Side-chain choices for a minibinder against a Bacillales ACT domain-containing protein

This site on an ACT domain-containing protein from Bacillales posed a problem of mixed chemistry. Its helices and strands presented hydrophobic side chains among lysines, arginines and glutamates, so a binder had to cover nonpolar surface while leaving charged groups with partners or access to water. All structures and effects described here were predicted by a structural model and, though plausible, have not been verified by measurement.

Target sequence: MDKSSNVDPAIKLRTQFTFIVNDKMLSCILSRIAENSVNIAAFFTTRDIHDKNFVRLVVGSSAAENMRELRVVLNTLKCFNVKFKEEKVIALSSIPAGIPGGYNRVIGSLWCKTELKAFYVGEDNIIYINVSNIKKAIAILSQENLPQCPKECD

Starting binder sequence: HMYTPAELLSKMLKVFEEKYGEYLVERDKELDNFGSKEYDASPDDRASANSFEIDQIFNNFLGGKYSTAEAQKEFEEFLARL

The two are predicted to dock like this:
Amino acid sequence: MDKSSNVDPAIKLRTQFTFIVNDKMLSCILSRIAENSVNIAAFFTTRDIHDKNFVRLVVGSSAAENMRELRVVLNTLKCFNVKFKEEKVIALSSIPAGIPGGYNRVIGSLWCKTELKAFYVGEDNIIYINVSNIKKAIAILSQENLPQCPKECD
Amino acid sequence: HMYTPAELLSKMLKVFEEKYGEYLVERDKELDNFGSKEYDASPDDRASANSFEIDQIFNNFLGGKYSTAEAQKEFEEFLARL
């Protein structure tokens, strides 16, 4: 069976680190992580209103993380005295290719049930979703047919 | 007795939340001690190991690597080791 075929999205939990740092500190953090042989599975950054980087970071392979990799990030952020948040996010793999509305079905199933804090893409087209209620989101996403929030588009 | 997939998911989520919460408490204690000569970054503590183990069982179930029966077996064995 071809692993690229029509499999429904698989759900996993991954660890997300978030922090706010200037450009120099971001470069230092990423260099230290690389020096310790930790890969980045997903990386999102945007400029905040105070001209710093708001960063979302998931480390490890696209398939899995391990405790060594997580500890490297923790030690790096602590060594640089960077405040951060560590939380679980939902990783969705194998979004069906060539089927319009895949992302729409996911967002449409969640936005009225939990806060969608972030939605970003990492290695191997894995989608990372940061929500306020992981238990509720997993329960919804585990259903065969995703119930949809009401739509009212002008 | 055997759980349905929905029953197993609910039970595992409850334990996952508990063990991840315990891990976060211990992580915060370790970070507060980071840089002291007593800080030990080497061995996994029990809270980290427990959180990681339930996370792996949970991810194998959600990802389809484990059938419901296989995941239940791993989950019950995990609970027995706590």

The 82-residue binder met the target with two helices and a loop. Its first helix ran past target residues I138, K88, E86 and K78, the loop lay against K78 and C79, and the second helix reached K12, L13, N66 and M67. Each mutant was made from the incumbent, the best design at that point, and judged against it.

The first mutant carried N59V, in the binder's second helix, where the asparagine lay against target K12 and hydrogen-bonded to the backbone of target L13. The mutation was expected to reduce affinity and was dropped. No reliable pose emerged, but a valine side chain cannot form hydrogen bonds, so loss of the backbone link was a likely cost.

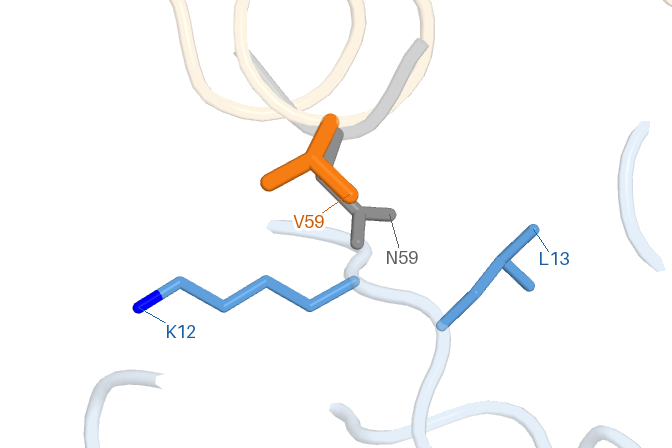
N59V is shown with the old side chain in gray, the new one in orange, and target K12 and L13 in blue. In every panel, a dashed line is a polar contact in that particular model; the discussion ignores those that don't recur across predictions.

N59Y replaced the same backbone-bonded asparagine with a large aromatic residue. Affinity was expected to fall sharply, and the starting design remained the incumbent. This mutant could not be placed with confidence either; the ring may have been too bulky, with its hydroxyl too far out to stand in for the amide.

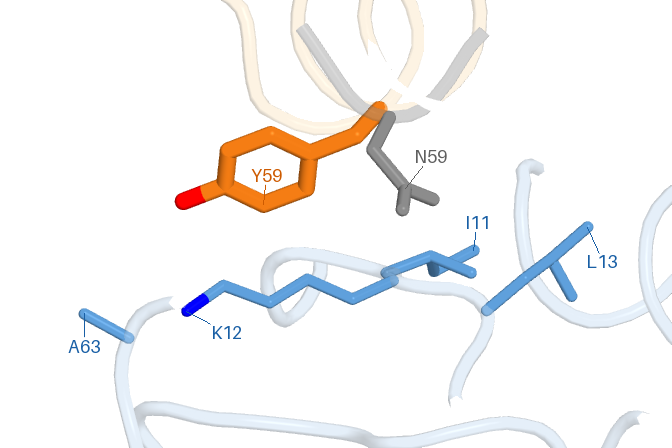
N59Y is shown with target I11, K12, L13 and A63.

D44F changed a second-helix aspartate that had no lasting contact with the target. It was expected to enhance affinity greatly, and this mutant became the incumbent. The phenylalanine rested against target R71, and binder F52 gained a contact with target E65. An aromatic face suits both the flat guanidinium group and the aliphatic stem of arginine, which probably turned an idle position into useful interface.

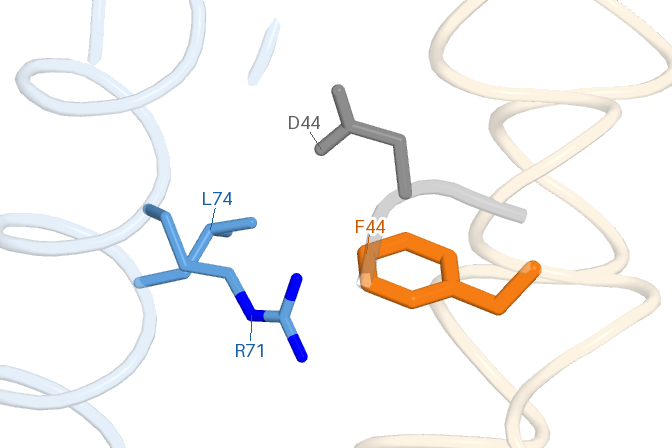
D44F is shown near target R71 and L74, with the old binder laid onto the new pose.

Next door, D45E lengthened an aspartate that formed a salt bridge with target R71 in the new incumbent. Predicted affinity was essentially unchanged, so D45 stayed. Glutamate made the same bridge, suggesting that either length could deliver the charge.

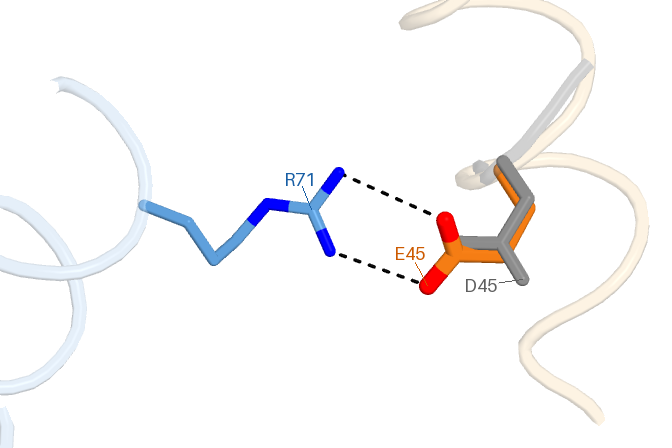
D45E is shown beside target R71.

N59W put tryptophan in place of the asparagine that touched target K12 and bonded to the target L13 backbone. A large reduction in affinity was expected, and the mutant was set aside. The indole lay against target K12 and R14, but the hydrogen bond disappeared, as did the contacts of binder F52 with target E65 and binder L62 with target I138. Its bulk seemed to disturb the seating of the second helix.

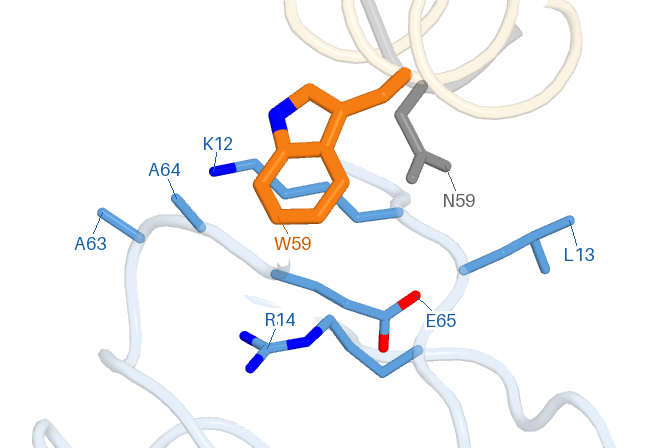
N59W is shown among target residues including K12, L13, R14 and E65.

N59D exchanged the amide at that backbone contact for a carboxylate of almost the same shape. It was expected to reduce affinity and was not kept. Both the packing against target K12 and the bond to target L13 persisted, so the contacts did not explain the loss. One possibility was the cost of drawing a charged group partly out of water.

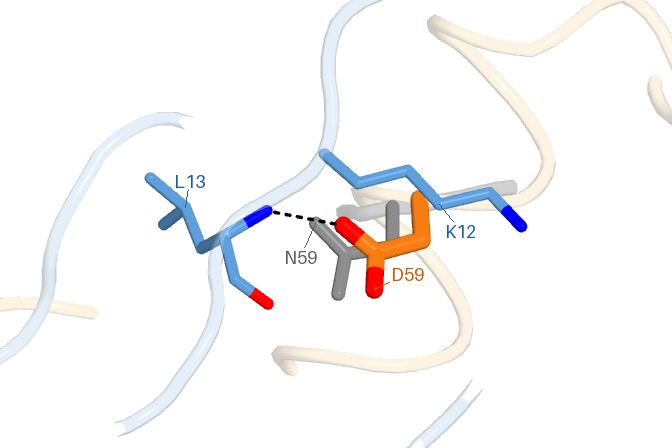
N59D is shown with target K12 and L13.

In the binder's loop, F34W enlarged a ring that sat against target N75, K78 and C79. The mutation was expected to leave affinity about where it was, and phenylalanine was retained. Tryptophan touched the same residues, so its extra surface apparently found little more to cover.

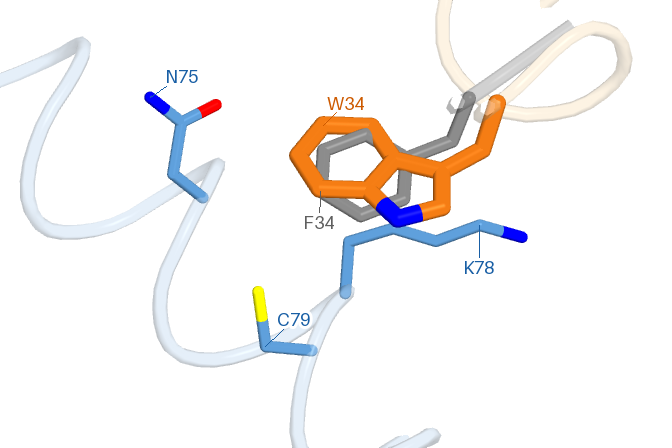
F34W is shown against target N75, K78 and C79.

R27V shortened a first-helix arginine that lay along target L74 and F84 and formed a salt bridge with target E86. The model pointed to reduced affinity, and R27 stayed. Valine hardly reached any of these partners, and binder L31 lost its backbone hydrogen bond to target K78. New contacts appeared from binder Y20 to the target E87 backbone, binder E30 to target K78, and binder N59 to target L13, but they seemingly could not replace the arginine's reach and charge.

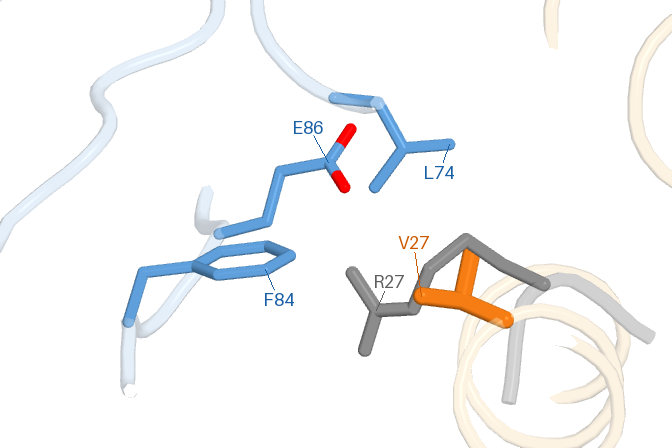
R27V is shown with target L74, F84 and E86.

L62I moved the branch point of a second-helix leucine that contacted target I11 and I138. No appreciable change in affinity was expected, and the incumbent stood. Isoleucine kept target I11 and traded I138 for K12, plausibly an even exchange of nonpolar contact.

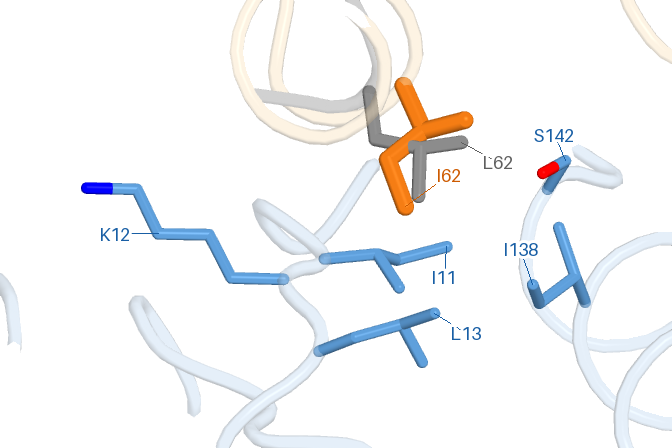
L62I is shown among target I11, K12, L13, I138 and S142.

Y20T removed a first-helix ring that leaned on target E87 and K88. This mutation was expected to reduce affinity and was discarded. Threonine made no persistent contact with the target, probably because it was too short to span the distance to that strand.

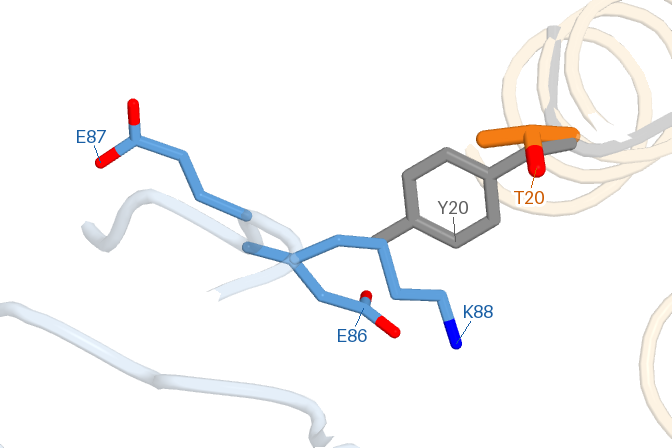
Y20T is shown with target E86, E87 and K88.

One helical turn along, Y23W replaced a tyrosine that both pressed against target E86 and hydrogen-bonded to it. Expected affinity dropped steeply, so tyrosine stayed. The model gave no trustworthy pose, leaving the cause uncertain. The wider indole may have fitted poorly, and its NH would be unlikely to sit where the tyrosine hydroxyl had.

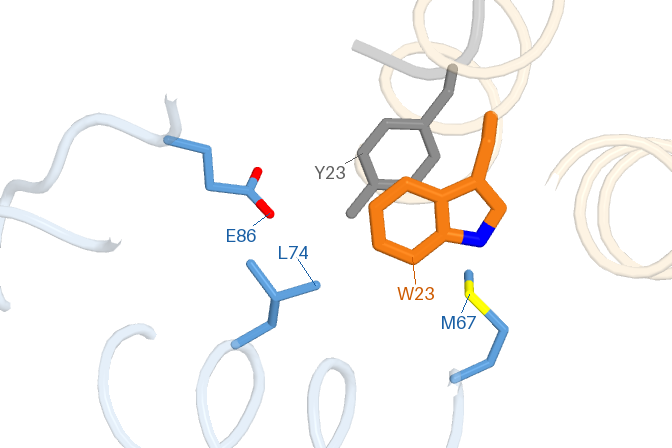
Y23W is shown near target M67, L74 and E86.

N59I placed a branched hydrocarbon where asparagine met target K12 and the backbone of target L13. It was expected to reduce affinity severely and was not carried forward. Isoleucine still touched K12 but made no hydrogen bond. Binder Y20 lost target E87 and binder R27 lost target F84, while binder L31 gained target L74. A nonpolar group probably left the strand's backbone without a partner and shifted the fit elsewhere.

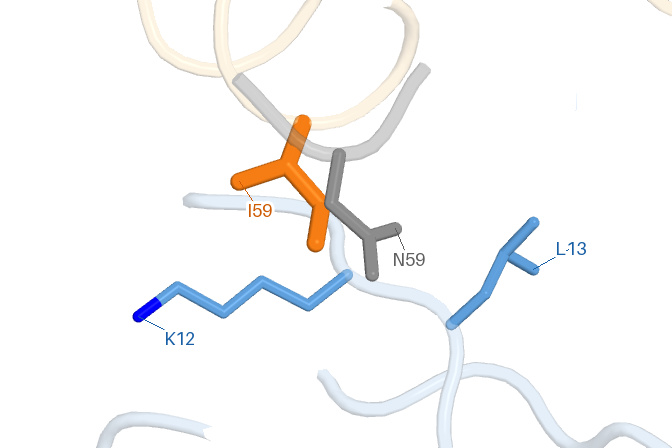
N59I is shown beside target K12 and L13.

R27F offered an aromatic ring in place of the arginine that contacted target L74 and F84 and paired with target E86. A large loss of affinity was predicted, and the incumbent was unchanged. The pose was too uncertain to interpret. Phenylalanine could not have supplied the salt bridge, and its rigid ring may not have fitted the path of the flexible arginine.

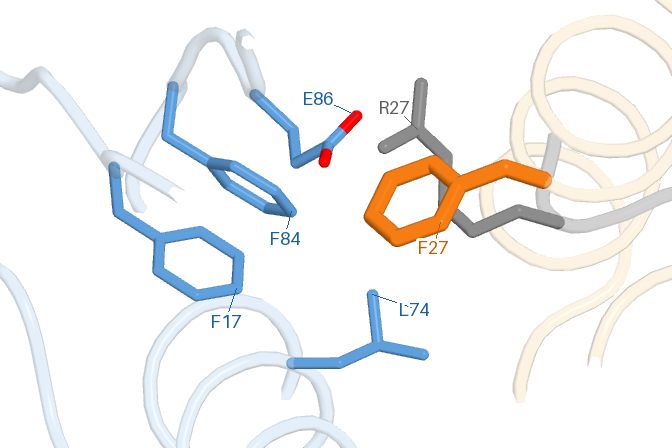
R27F is shown with target F17, L74, F84 and E86.

L13A trimmed the binder's own L13, a first-helix residue resting on target K135. Affinity was expected to stay much the same, and the mutation was not adopted. Alanine still touched K135, and binder N59 gained packing against target L13. The outer atoms of the binder's leucine therefore appeared to contribute little.

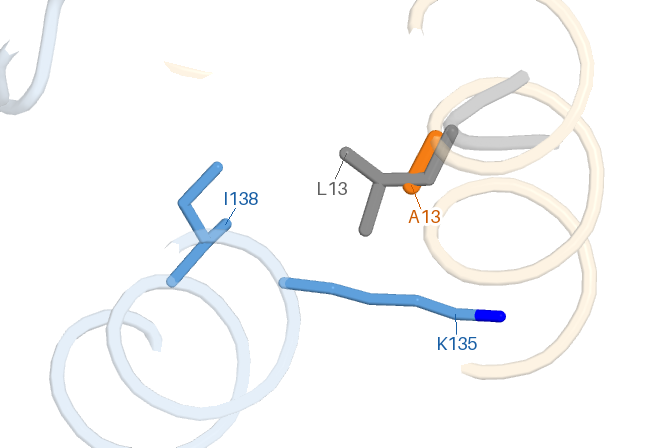
Binder mutation L13A is shown near target K135 and I138.

Y20K substituted a long, positively charged side chain for the tyrosine lying on target E87 and K88. The expected effect was reduced affinity, and Y20 was kept. Lysine reached target K88 but no longer contacted E87. Taken with the threonine mutant, this suggested that the position benefited from a broad ring and that length alone was insufficient.

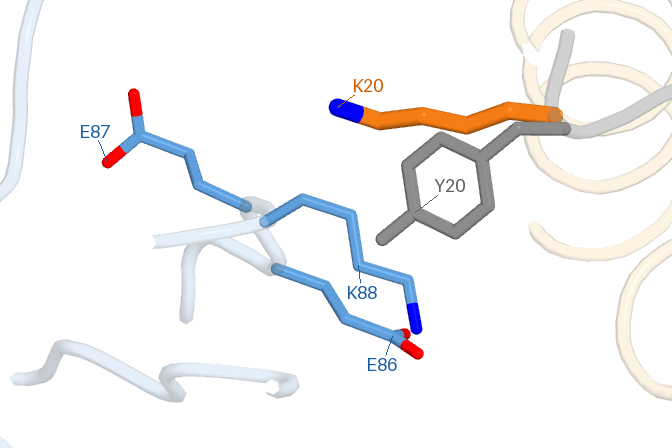
Y20K is shown alongside target E86, E87 and K88.

E30Y altered a first-helix glutamate that had paired with target R71 in the starting design but had no stable partner on the target in the incumbent. The mutation was expected to enhance affinity, and it joined D44F in a new incumbent. The tyrosine lay against target R71 and hydrogen-bonded to target N75. That combination of ring packing and a polar bond apparently outweighed the loss of contacts between binder Y20 and target E87 and between binder R27 and target F84.

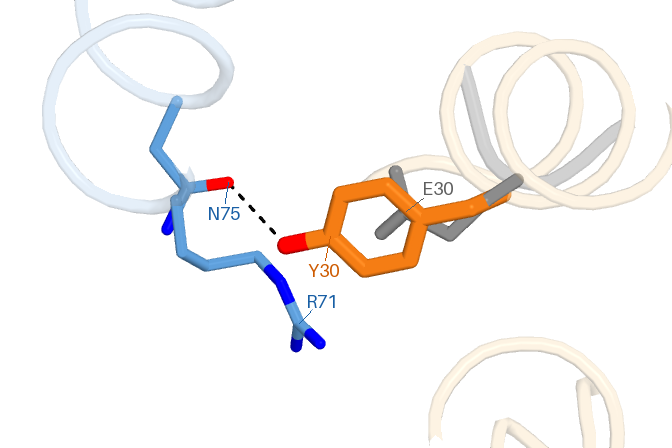
E30Y is shown with target R71 and N75.

D45E was then tried with Y30 present, again changing the aspartate that paired with target R71. It was expected to make little difference to affinity, and aspartate remained. The salt bridge survived as before, so the additional ring at R71 seemed to create no preference between the two acids.

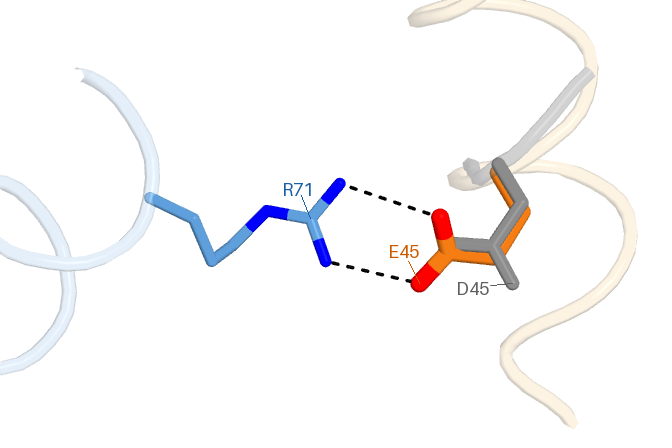
D45E, made in the binder carrying Y30, is shown beside target R71.

The best design overall was D44F/E30Y. Its interface was modelled with confidence, and its predicted affinity was far higher than that of the starting binder.

Final binder sequence: HMYTPAELLSKMLKVFEEKYGEYLVERDKYLDNFGSKEYDASPFDRASANSFEIDQIFNNFLGGKYSTAEAQKEFEEFLARL

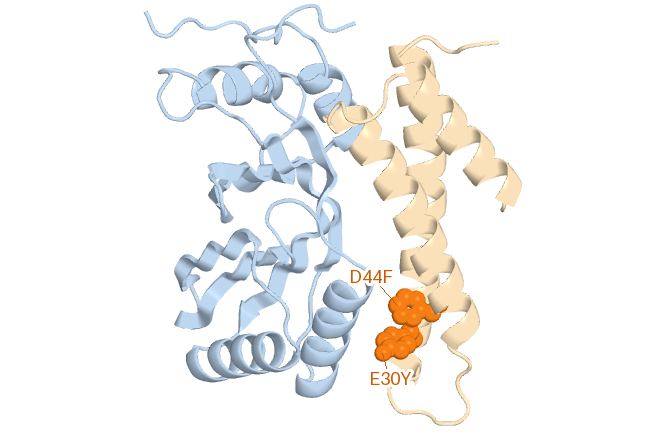
The whole final complex is shown with the target in pale blue, the binder in pale orange, and binder Y30 and F44 as orange spheres.

Overall, the predictions favored aromatic side chains around target R71: phenylalanine at binder position 44 and tyrosine at 30, the latter also bonding to target N75. Each helped when introduced separately at a position then lacking steady contact. An acid at binder position 45 supplied the countercharge, with aspartate and glutamate serving about equally.

Along the target's strands, the predictions favored specific polar partners combined with packing. On the binder, these were a small neutral amide at 59 for the target L13 backbone, tyrosine at 23 and arginine at 27 for target E86, and a tyrosine ring at 20 against target K88. Binder positions 13, 34 and 62 each tolerated the one nonpolar alternative tried. Binder L9, F16, L31, F52 and F58 provided further packing, and E17 and D55 formed salt bridges, but none of these was varied.

The changes to avoid, according to the model, were branched, aromatic or acidic residues at binder position 59, hydrophobic replacements for R27, tryptophan at 23, and loss of the ring at 20. Added aromatic bulk was favored where it reached target R71 from an unengaged position, and strongly disfavored wherever it displaced a side chain already holding a hydrogen bond or salt bridge to the target.